# A nanobody interface on a DUF1795 domain-containing protein

This site asks a binder to deal with acidic side chains, small polar groups and exposed hydrocarbon, spread over strands, loops and a helical stretch. Covering the nonpolar patches also strips water from their polar neighbours, which then need other partners. The target is a DUF1795 domain-containing protein from unclassified Cyanobacteriota, and the binder is a nanobody.

Target sequence: MGPVSAPENWQVEPCVNDVLLCVEANGELMGTVERFSYPVSEVNLPEIPTPGAEREFLQAWVADHYGTIERDRTMADPNLTFTSEPPQDIAVGSLPGLRYGYTVTHPNGALFDRGIGYVATDGDQVYVFVTGVISGDPTGSFSDEAAVEAFAPHLDTIIQGLQL

Starting nanobody: QVQLVESGGGLVQAGGSLRLSCAASGSLEDYRLTGWYRQAPGKQRELVAAITVRGKTNYADSVKGRFTLSRDNAKNTVYLQMNSLKPEDTAVYYCNVMNSLSYWGQGTQVTVSS

The predicted pose of the binder on its target:
Amino acid sequence: MGPVSAPENWQVEPCVNDVLLCVEANGELMGTVERFSYPVSEVNLPEIPTPGAEREFLQAWVADHYGTIERDRTMADPNLTFTSEPPQDIAVGSLPGLRYGYTVTHPNGALFDRGIGYVATDGDQVYVFVTGVISGDPTGSFSDEAAVEAFAPHLDTIIQGLQL
Amino acid sequence: QVQLVESGGGLVQAGGSLRLSCAASGSLEDYRLTGWYRQAPGKQRELVAAITVRGKTNYADSVKGRFTLSRDNAKNTVYLQMNSLKPEDTAVYYCNVMNSLSYWGQGTQVTVSS
Repeated sequence: MGPVSAPENWQVEPCVNDVLLCVEANGELMGTVERFSYPVSEVNLPEIPTPGAEREFLQAWVADHYGTIERDRTMADPNLTFTSEPPQDIAVGSLPGLRYGYTVTHPNGALFDRGIGYVATDGDQVYVFVTGVISGDPTGSFSDEAAVEAFAPHLDTIIQGLQL
Repeated sequence: QVQLVESGGGLVQAGGSLRLSCAASGSLEDYRLTGWYRQAPGKQRELVAAITVRGKTNYADSVKGRFTLSRDNAKNTVYLQMNSLKPEDTAVYYCNVMNSLSYWGQGTQVTVSS
């Protein structure tokens, strides 16, 4: 993969409501970031995000989330391969969080899609941001892996600076 | 989970027109893409037309100039106006909305006879 400069002058704002963030450059939609949040009470996991145990909870959340995505993709095409990355610590606003990532490939190794996500908790709410690329999606999230890789350092910065 | 219900399929002579509708149980503005795919027997499902949350449309080359995608966000409905239909347009047409996960309708059959 050759070097890719991060795009300058990109702006991130809600598309219509709080569910999607639109990433725009010069008035054109370059990609989207899915945003959602929900109460910890709605999470069906044995781990609970008490003070000092937020990371253990988030790790369990990511593992469960990877399983959900894998089932979704392989139910549509059982020949697809799901590969996940170990989550990495990153601040989400003032909250400790995890950055996670996955790749879905065809049997020949060609990309089906790739996801990048961020999850955090304040003990009451779970906050999630997800973006990526879907192969053959010319108008959706990001147009290709190079575009999402160029954006990812900016997204990390934006995520760390959030006011939750 | 959003539910999608397609309607408007059927049998039509070559050169004719059909209008497909897809009613969603929730807001289409919650999805980065809304659109239509089709699958002919023995072929893979392929994109026909999609519209972004900001309203930009994209069409498969094989349907450009003949098909028009439109969206009514107040009614949570997306439409596909299909004109100048050809036998190769025969397929099951699926409504789709997508973010990190994709959601599909059950499909509606379009058959174009020569």

All structures and outcomes here are computed, and none has been checked in the laboratory. Numbering is sequential along each chain and follows no antibody scheme.

At the start, CDR1 reaches the target's Val16, Asn17 and Thr32, CDR2 lies against its Cys15, Glu24 and Thr139, and CDR3 meets its Glu34, Asp72 and Arg73. Each variant mutates the nanobody and is compared with the working design, the best one so far.

## CDR1 and CDR3 around the target's strands

L33W enlarges a CDR1 leucine that rests on the target's Thr139. The mutation is predicted to be tolerated, with no real change, and is not kept. The tryptophan lies against the target's Asp137 and Pro138 instead, apparently trading one loop contact for others of similar worth.

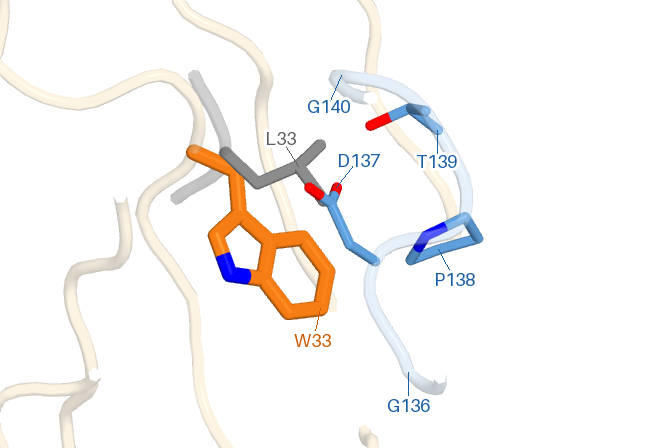
L33W beside target residues Gly136 to Gly140, with the old side chain in gray, the new one in orange and the target's residues in blue. Here and below, any dashes link polar atoms that lie close in one sampled model; some don't hold up in repeat predictions, and the text doesn't count them.

S100I alters a CDR3 serine whose backbone hydrogen-bonds to the target's Glu34 and Arg73, and whose hydroxyl also bonds to Glu34. The predicted effect is neutral, so serine stays. Isoleucine keeps the backbone bonds and touches the target's Tyr102 and Val130, which may compensate for the missing hydroxyl.

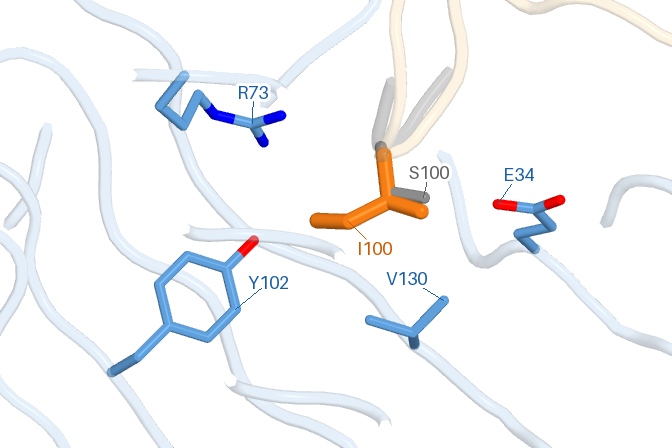
S100I with the target's Glu34, Arg73, Tyr102 and Val130.

R32W/L33A replaces an arginine lying against the target's Leu20, Thr32 and Ser141, together with the leucine on target Thr139. This pair is predicted to be damaging and is dropped. The variant cannot be placed reliably on the target, so contacts offer no explanation.

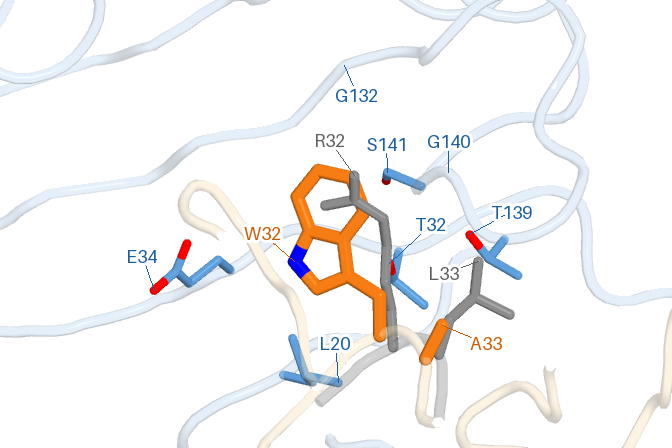
R32W/L33A near the target's Leu20, Thr32, Thr139 and Ser141.

M98R changes a CDR3 methionine that only grazes the target's Ile134. It is predicted to be advantageous and enters the working design. Arg98 makes fuller contact with Ile134, and the binder's Ser102 gains a backbone hydrogen bond to target Asp72. The longer side chain may seat CDR3 better, and its positive charge plausibly suits this acidic site, although it forms no salt bridge in this model.

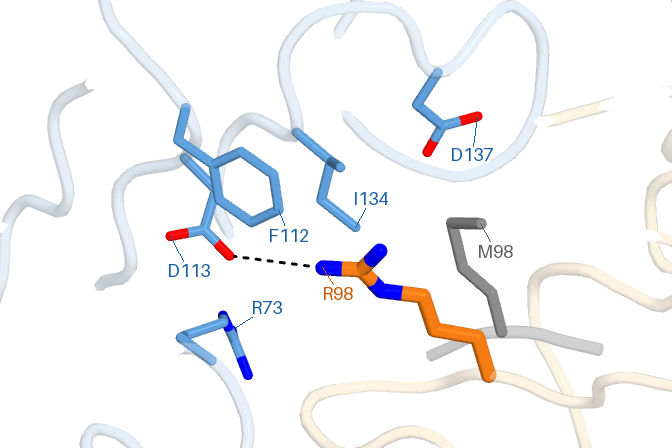
M98R among the target's Arg73, Asp113, Ile134 and Asp137.

## CDR1 and its neighbours against the target's loops

In E29S/R32S/T52N, the original Glu29 touches target Val16 and Thr52 touches target Thr139. Arg32 now lies against the target's Leu20, Thr32 and Gly140, hydrogen-bonding to Thr32 and the Val130 backbone. The combination is predicted to be advantageous, and all three mutations are carried forward.

Ser29 and Asn52 keep the same partners, Ser32 retains the bond to Thr32, and the binder's Asn58 gains contact with Thr139. Serine may satisfy the threonine without the cost of confining a long, charged side chain, but no single mutation can be credited.

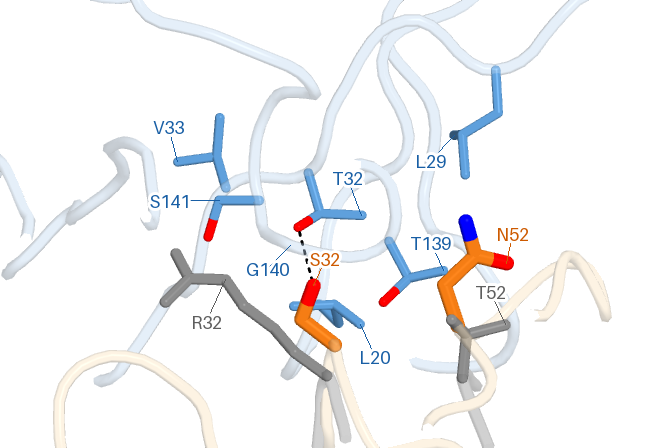
R32S and T52N with the target's Leu20, Thr32, Thr139 and Gly140.

D30Y/L33E replaces an aspartate that hydrogen-bonds to target Asn17 and touches Val19, and a leucine resting on the target's Thr139 and Gly140. Predicted to be damaging, the variant is set aside. Tyr30 touches both former partners without the hydrogen bond, though the binder's Ser29 picks one up with Asn17. Glu33 bonds to Thr139 but sits near the target's Asp137. Repulsion between those carboxylates is a likely cost, and the tyrosine may add to it.

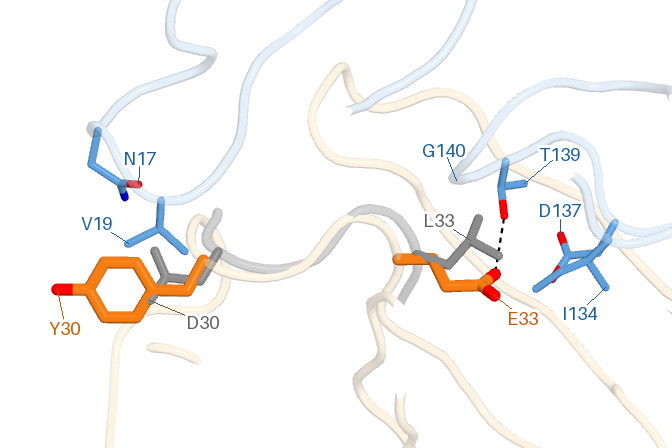
D30Y/L33E with the target's Asn17, Val19, Asp137 and Thr139.

D30L/N99K/L101R changes the same aspartate and two CDR3 residues: Asn99, against target Glu34, and Leu101, against the target's helical Thr68, Ile69 and Asp72. The set is predicted to be severely damaging and is discarded. No dependable binding geometry emerges. Losing a polar partner for Asn17 and a hydrophobic partner for the helix could each matter, and adding positive charge near acids is evidently not enough.

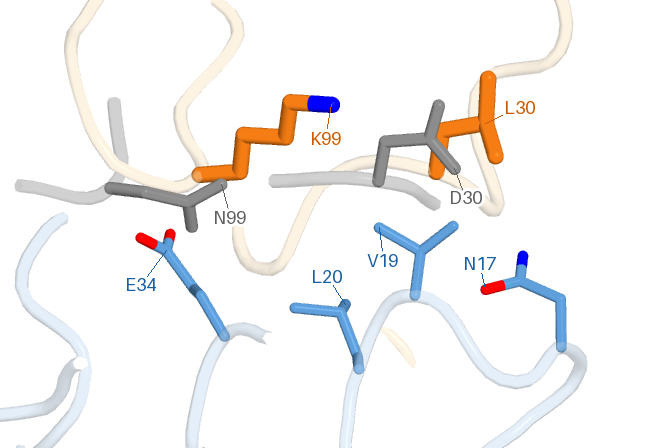
D30L and N99K with the target's Asn17, Val19, Leu20 and Glu34.

D30V/L33Y/R54F again alters the residues facing target Asn17 and Thr139. It also replaces CDR2's Arg54, which forms a salt bridge with the target's Glu24, bonds to its Cys15 backbone and lies along Cys15, Cys22 and Leu29. The prediction is again strongly damaging, and the working design stands. The variant's placement is uncertain. Phenylalanine can supply neither of arginine's polar interactions, a plausible cause that cannot be separated from the other two mutations.

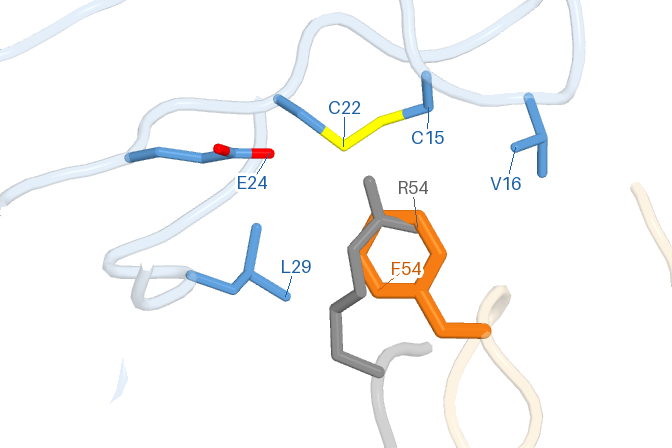
R54F among the target's Cys15, Cys22, Glu24 and Leu29.

## CDR3 at the target's Glu34 and Arg73

S100Y puts an aromatic ring in place of the serine that bonds to the target's Glu34 and Arg73 and now also touches its Val130. It is predicted to be damaging and is not adopted. Tyrosine reaches the target's Phe36, His65 and Ile69, but the hydrogen bonds to Glu34 disappear, and the binder's Asn58 leaves target Pro138. The ring probably gains its extra contacts by disturbing how the nanobody sits.

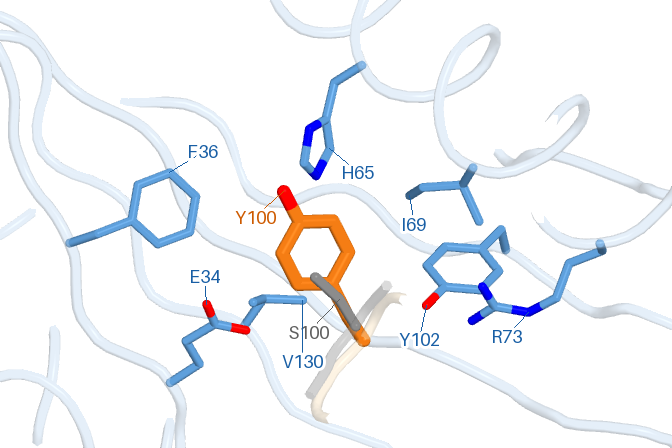
S100Y with the target's Glu34, Phe36, His65, Ile69, Arg73 and Val130.

S100P substitutes proline for the same hydrogen-bonded serine. This mutation is predicted to be highly damaging, and serine remains. There is no trustworthy model of the complex, but proline lacks the backbone NH needed to donate a bond to target Glu34, and its ring may also distort CDR3.

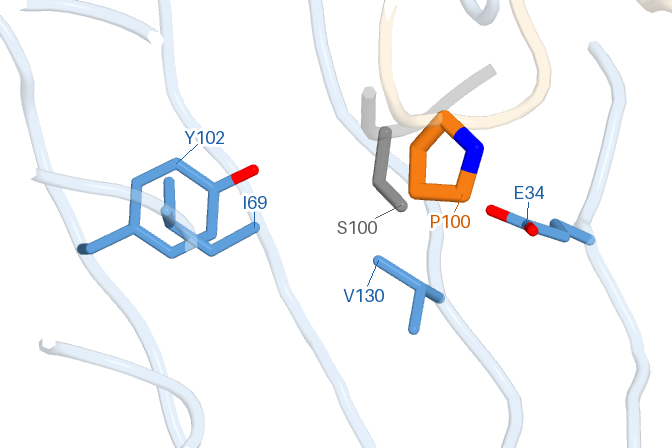
S100P laid onto the earlier design's pose, with the target's Glu34, Ile69, Tyr102 and Val130.

## CDR1 at the target's Val16 and Asn17

S29G/D30N changes the serine touching target Val16 and the aspartate meeting target Asn17 and Val19. The pair is predicted to be advantageous and joins the working design. Gly29 only brushes the target's Val16 and Leu20, while Asn30 preserves the aspartate's contacts. Elsewhere, the binder's Lys56 replaces Leu33 and Asn58 against target Thr139, and Asn58 also leaves Pro138.

These contacts do not clearly explain the gain. Glycine's backbone freedom could help, as could removing a negative charge opposite an acidic target.

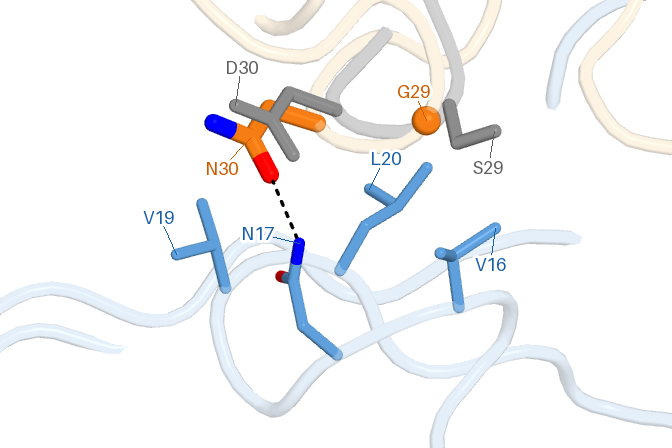
S29G/D30N beside the target's Val16, Asn17, Val19 and Leu20.

## CDR3 and the target's Thr139 loop

N99S/S100Y replaces the asparagine resting on target Glu34 and the serine bonded to Glu34 and Arg73. The result is predicted to be damaging, and neither mutation is kept. Ser99 adds a bond to Glu34, and Tyr100 retains the backbone bonds. However, the binder's Ser32 loses its bonds to the target's Thr32 and Gly140, and Leu33 takes over from Lys56 at target Thr139. Here the cost of fitting the ring may fall on CDR1.

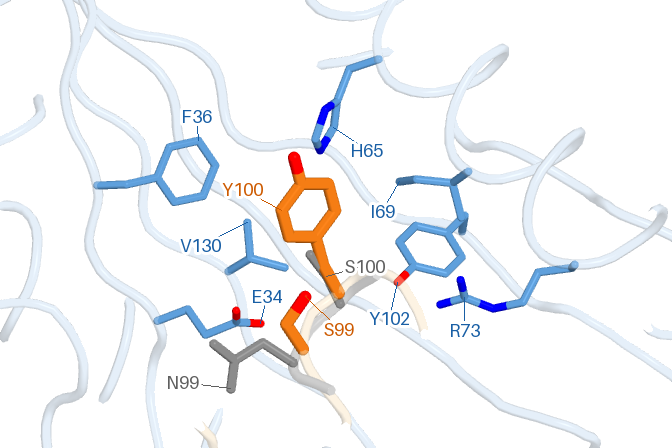
N99S/S100Y with the target's Glu34, Phe36, His65, Ile69, Arg73 and Val130.

S100Y alone replaces that serine at Glu34 and Arg73 in the current working design. It too is predicted to be damaging and is left out. Tyr100 touches the target's Glu34 and Val130 but bonds only to Arg73. The binder's Ser32 loses its bond to target Gly140, Leu33 loses contact with that glycine, and Lys56 leaves target Thr139. Such distant losses again suggest that the ring shifts the wider interface.

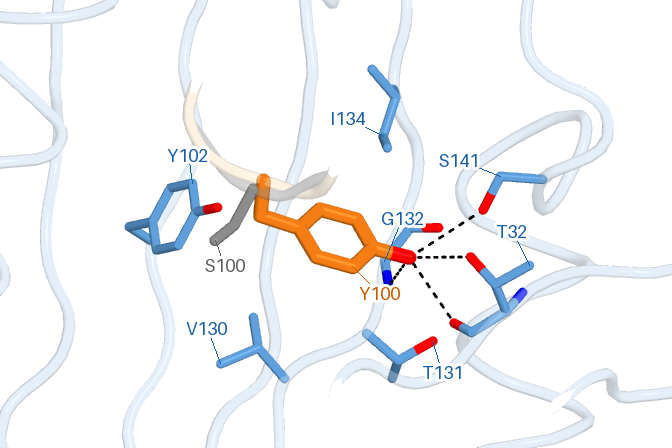
S100Y with the target's Thr32, Tyr102, Val130 and Ile134.

A50I/S100T enlarges a CDR2 alanine in marginal contact with target Asp137 and adds a methyl group to the serine at target Glu34. The variant is predicted to be tolerated, without a clear gain, so the working design is unchanged. Thr100 keeps serine's hydrogen bonds and touches the target's Ile69 and Val130, while Ile50 reaches its Thr139.

The binder's Arg98 gains a salt bridge with target Asp113 but approaches the like-charged Arg73. Asn58 regains target Pro138, while Ser32 and Leu33 lose their interactions with target Gly140. Gains and losses appear to cancel.

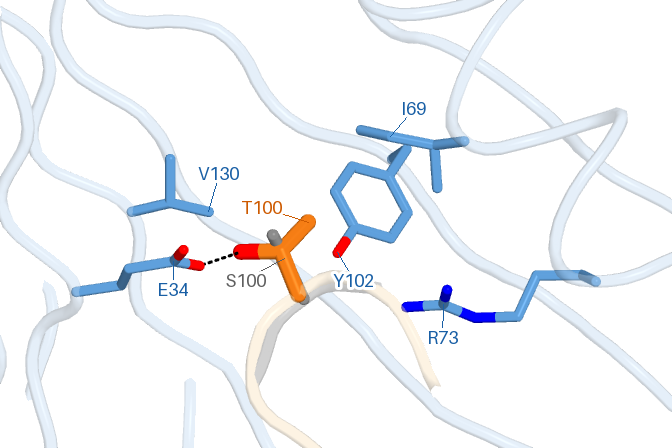
S100T with the target's Glu34, Ile69, Arg73 and Val130.

L33A/S100Y shortens the leucine now lying on the target's Asp137 and Gly140 and replaces the serine bonded to its Glu34 and Arg73. This combination is predicted to be severely damaging and is rejected. Tyr100 touches the target's Tyr102 and Val130 but has no bond to Glu34. The binder's Ala33 and Ala50 meet target Thr139, while Asn52 loses its bond to that residue's backbone and Lys56 loses contact. Since S100Y alone costs less, Leu33 probably provides useful support, at least when tyrosine is present.

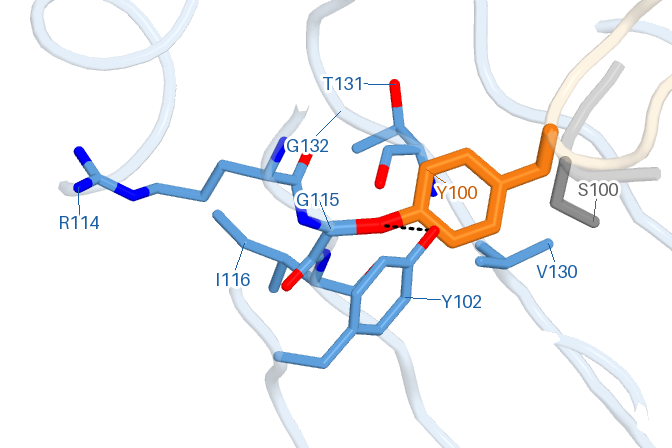
S100Y, from L33A/S100Y, with the target's Tyr102, Arg114, Ile116 and Val130.

## The whole interface

The best design carries E29G/D30N/R32S/T52N/M98R. Together these mutations are predicted to be strongly advantageous over the start, and the interface is modelled with confidence.

Final nanobody: QVQLVESGGGLVQAGGSLRLSCAASGSLGNYSLTGWYRQAPGKQRELVAAINVRGKTNYADSVKGRFTLSRDNAKNTVYLQMNSLKPEDTAVYYCNVRNSLSYWGQGTQVTVSS

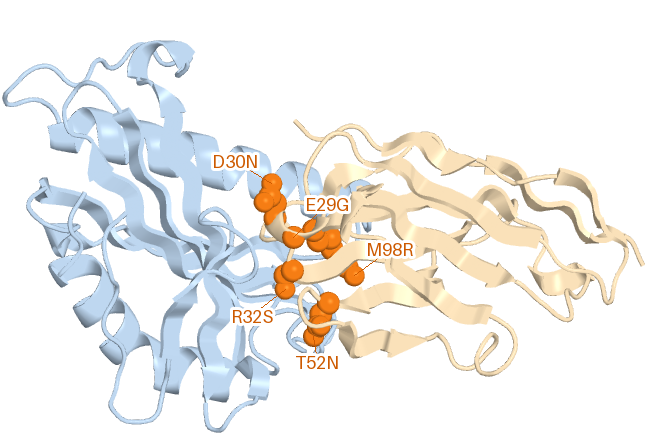
The final complex, with the target in pale blue, the binder in pale orange and side chains that differ from the start as orange spheres.

In CDR3, the predictions favor arginine at position 98 against target Ile134, the only gain traced to a single mutation. Position 100 needs a modest side chain and a backbone free to bond with the target's Glu34 and Arg73. Serine serves, and isoleucine and threonine appear acceptable. Leu101 covers the target's helix, with the binder's Ser102 backbone bonded to Asp72 there.

In CDR1 and CDR2, the evidence comes mostly from combined mutations. It favors glycine at 29 and compact, neutral hydrogen-bonding residues at 30, 32 and 52, facing the target's Asn17, Thr32 and Thr139 respectively. Position 33 accepts leucine or tryptophan. Val53 on the target's Cys15 and Leu20, and Arg54 paired with its Glu24, persist from the start.

The predictions argue most clearly against tyrosine or proline at position 100. They also suggest avoiding alanine at 33, an acid beside target Asp137, and combinations that remove the polar group at 30, the Arg54 salt bridge or the Leu101 contact with the helix.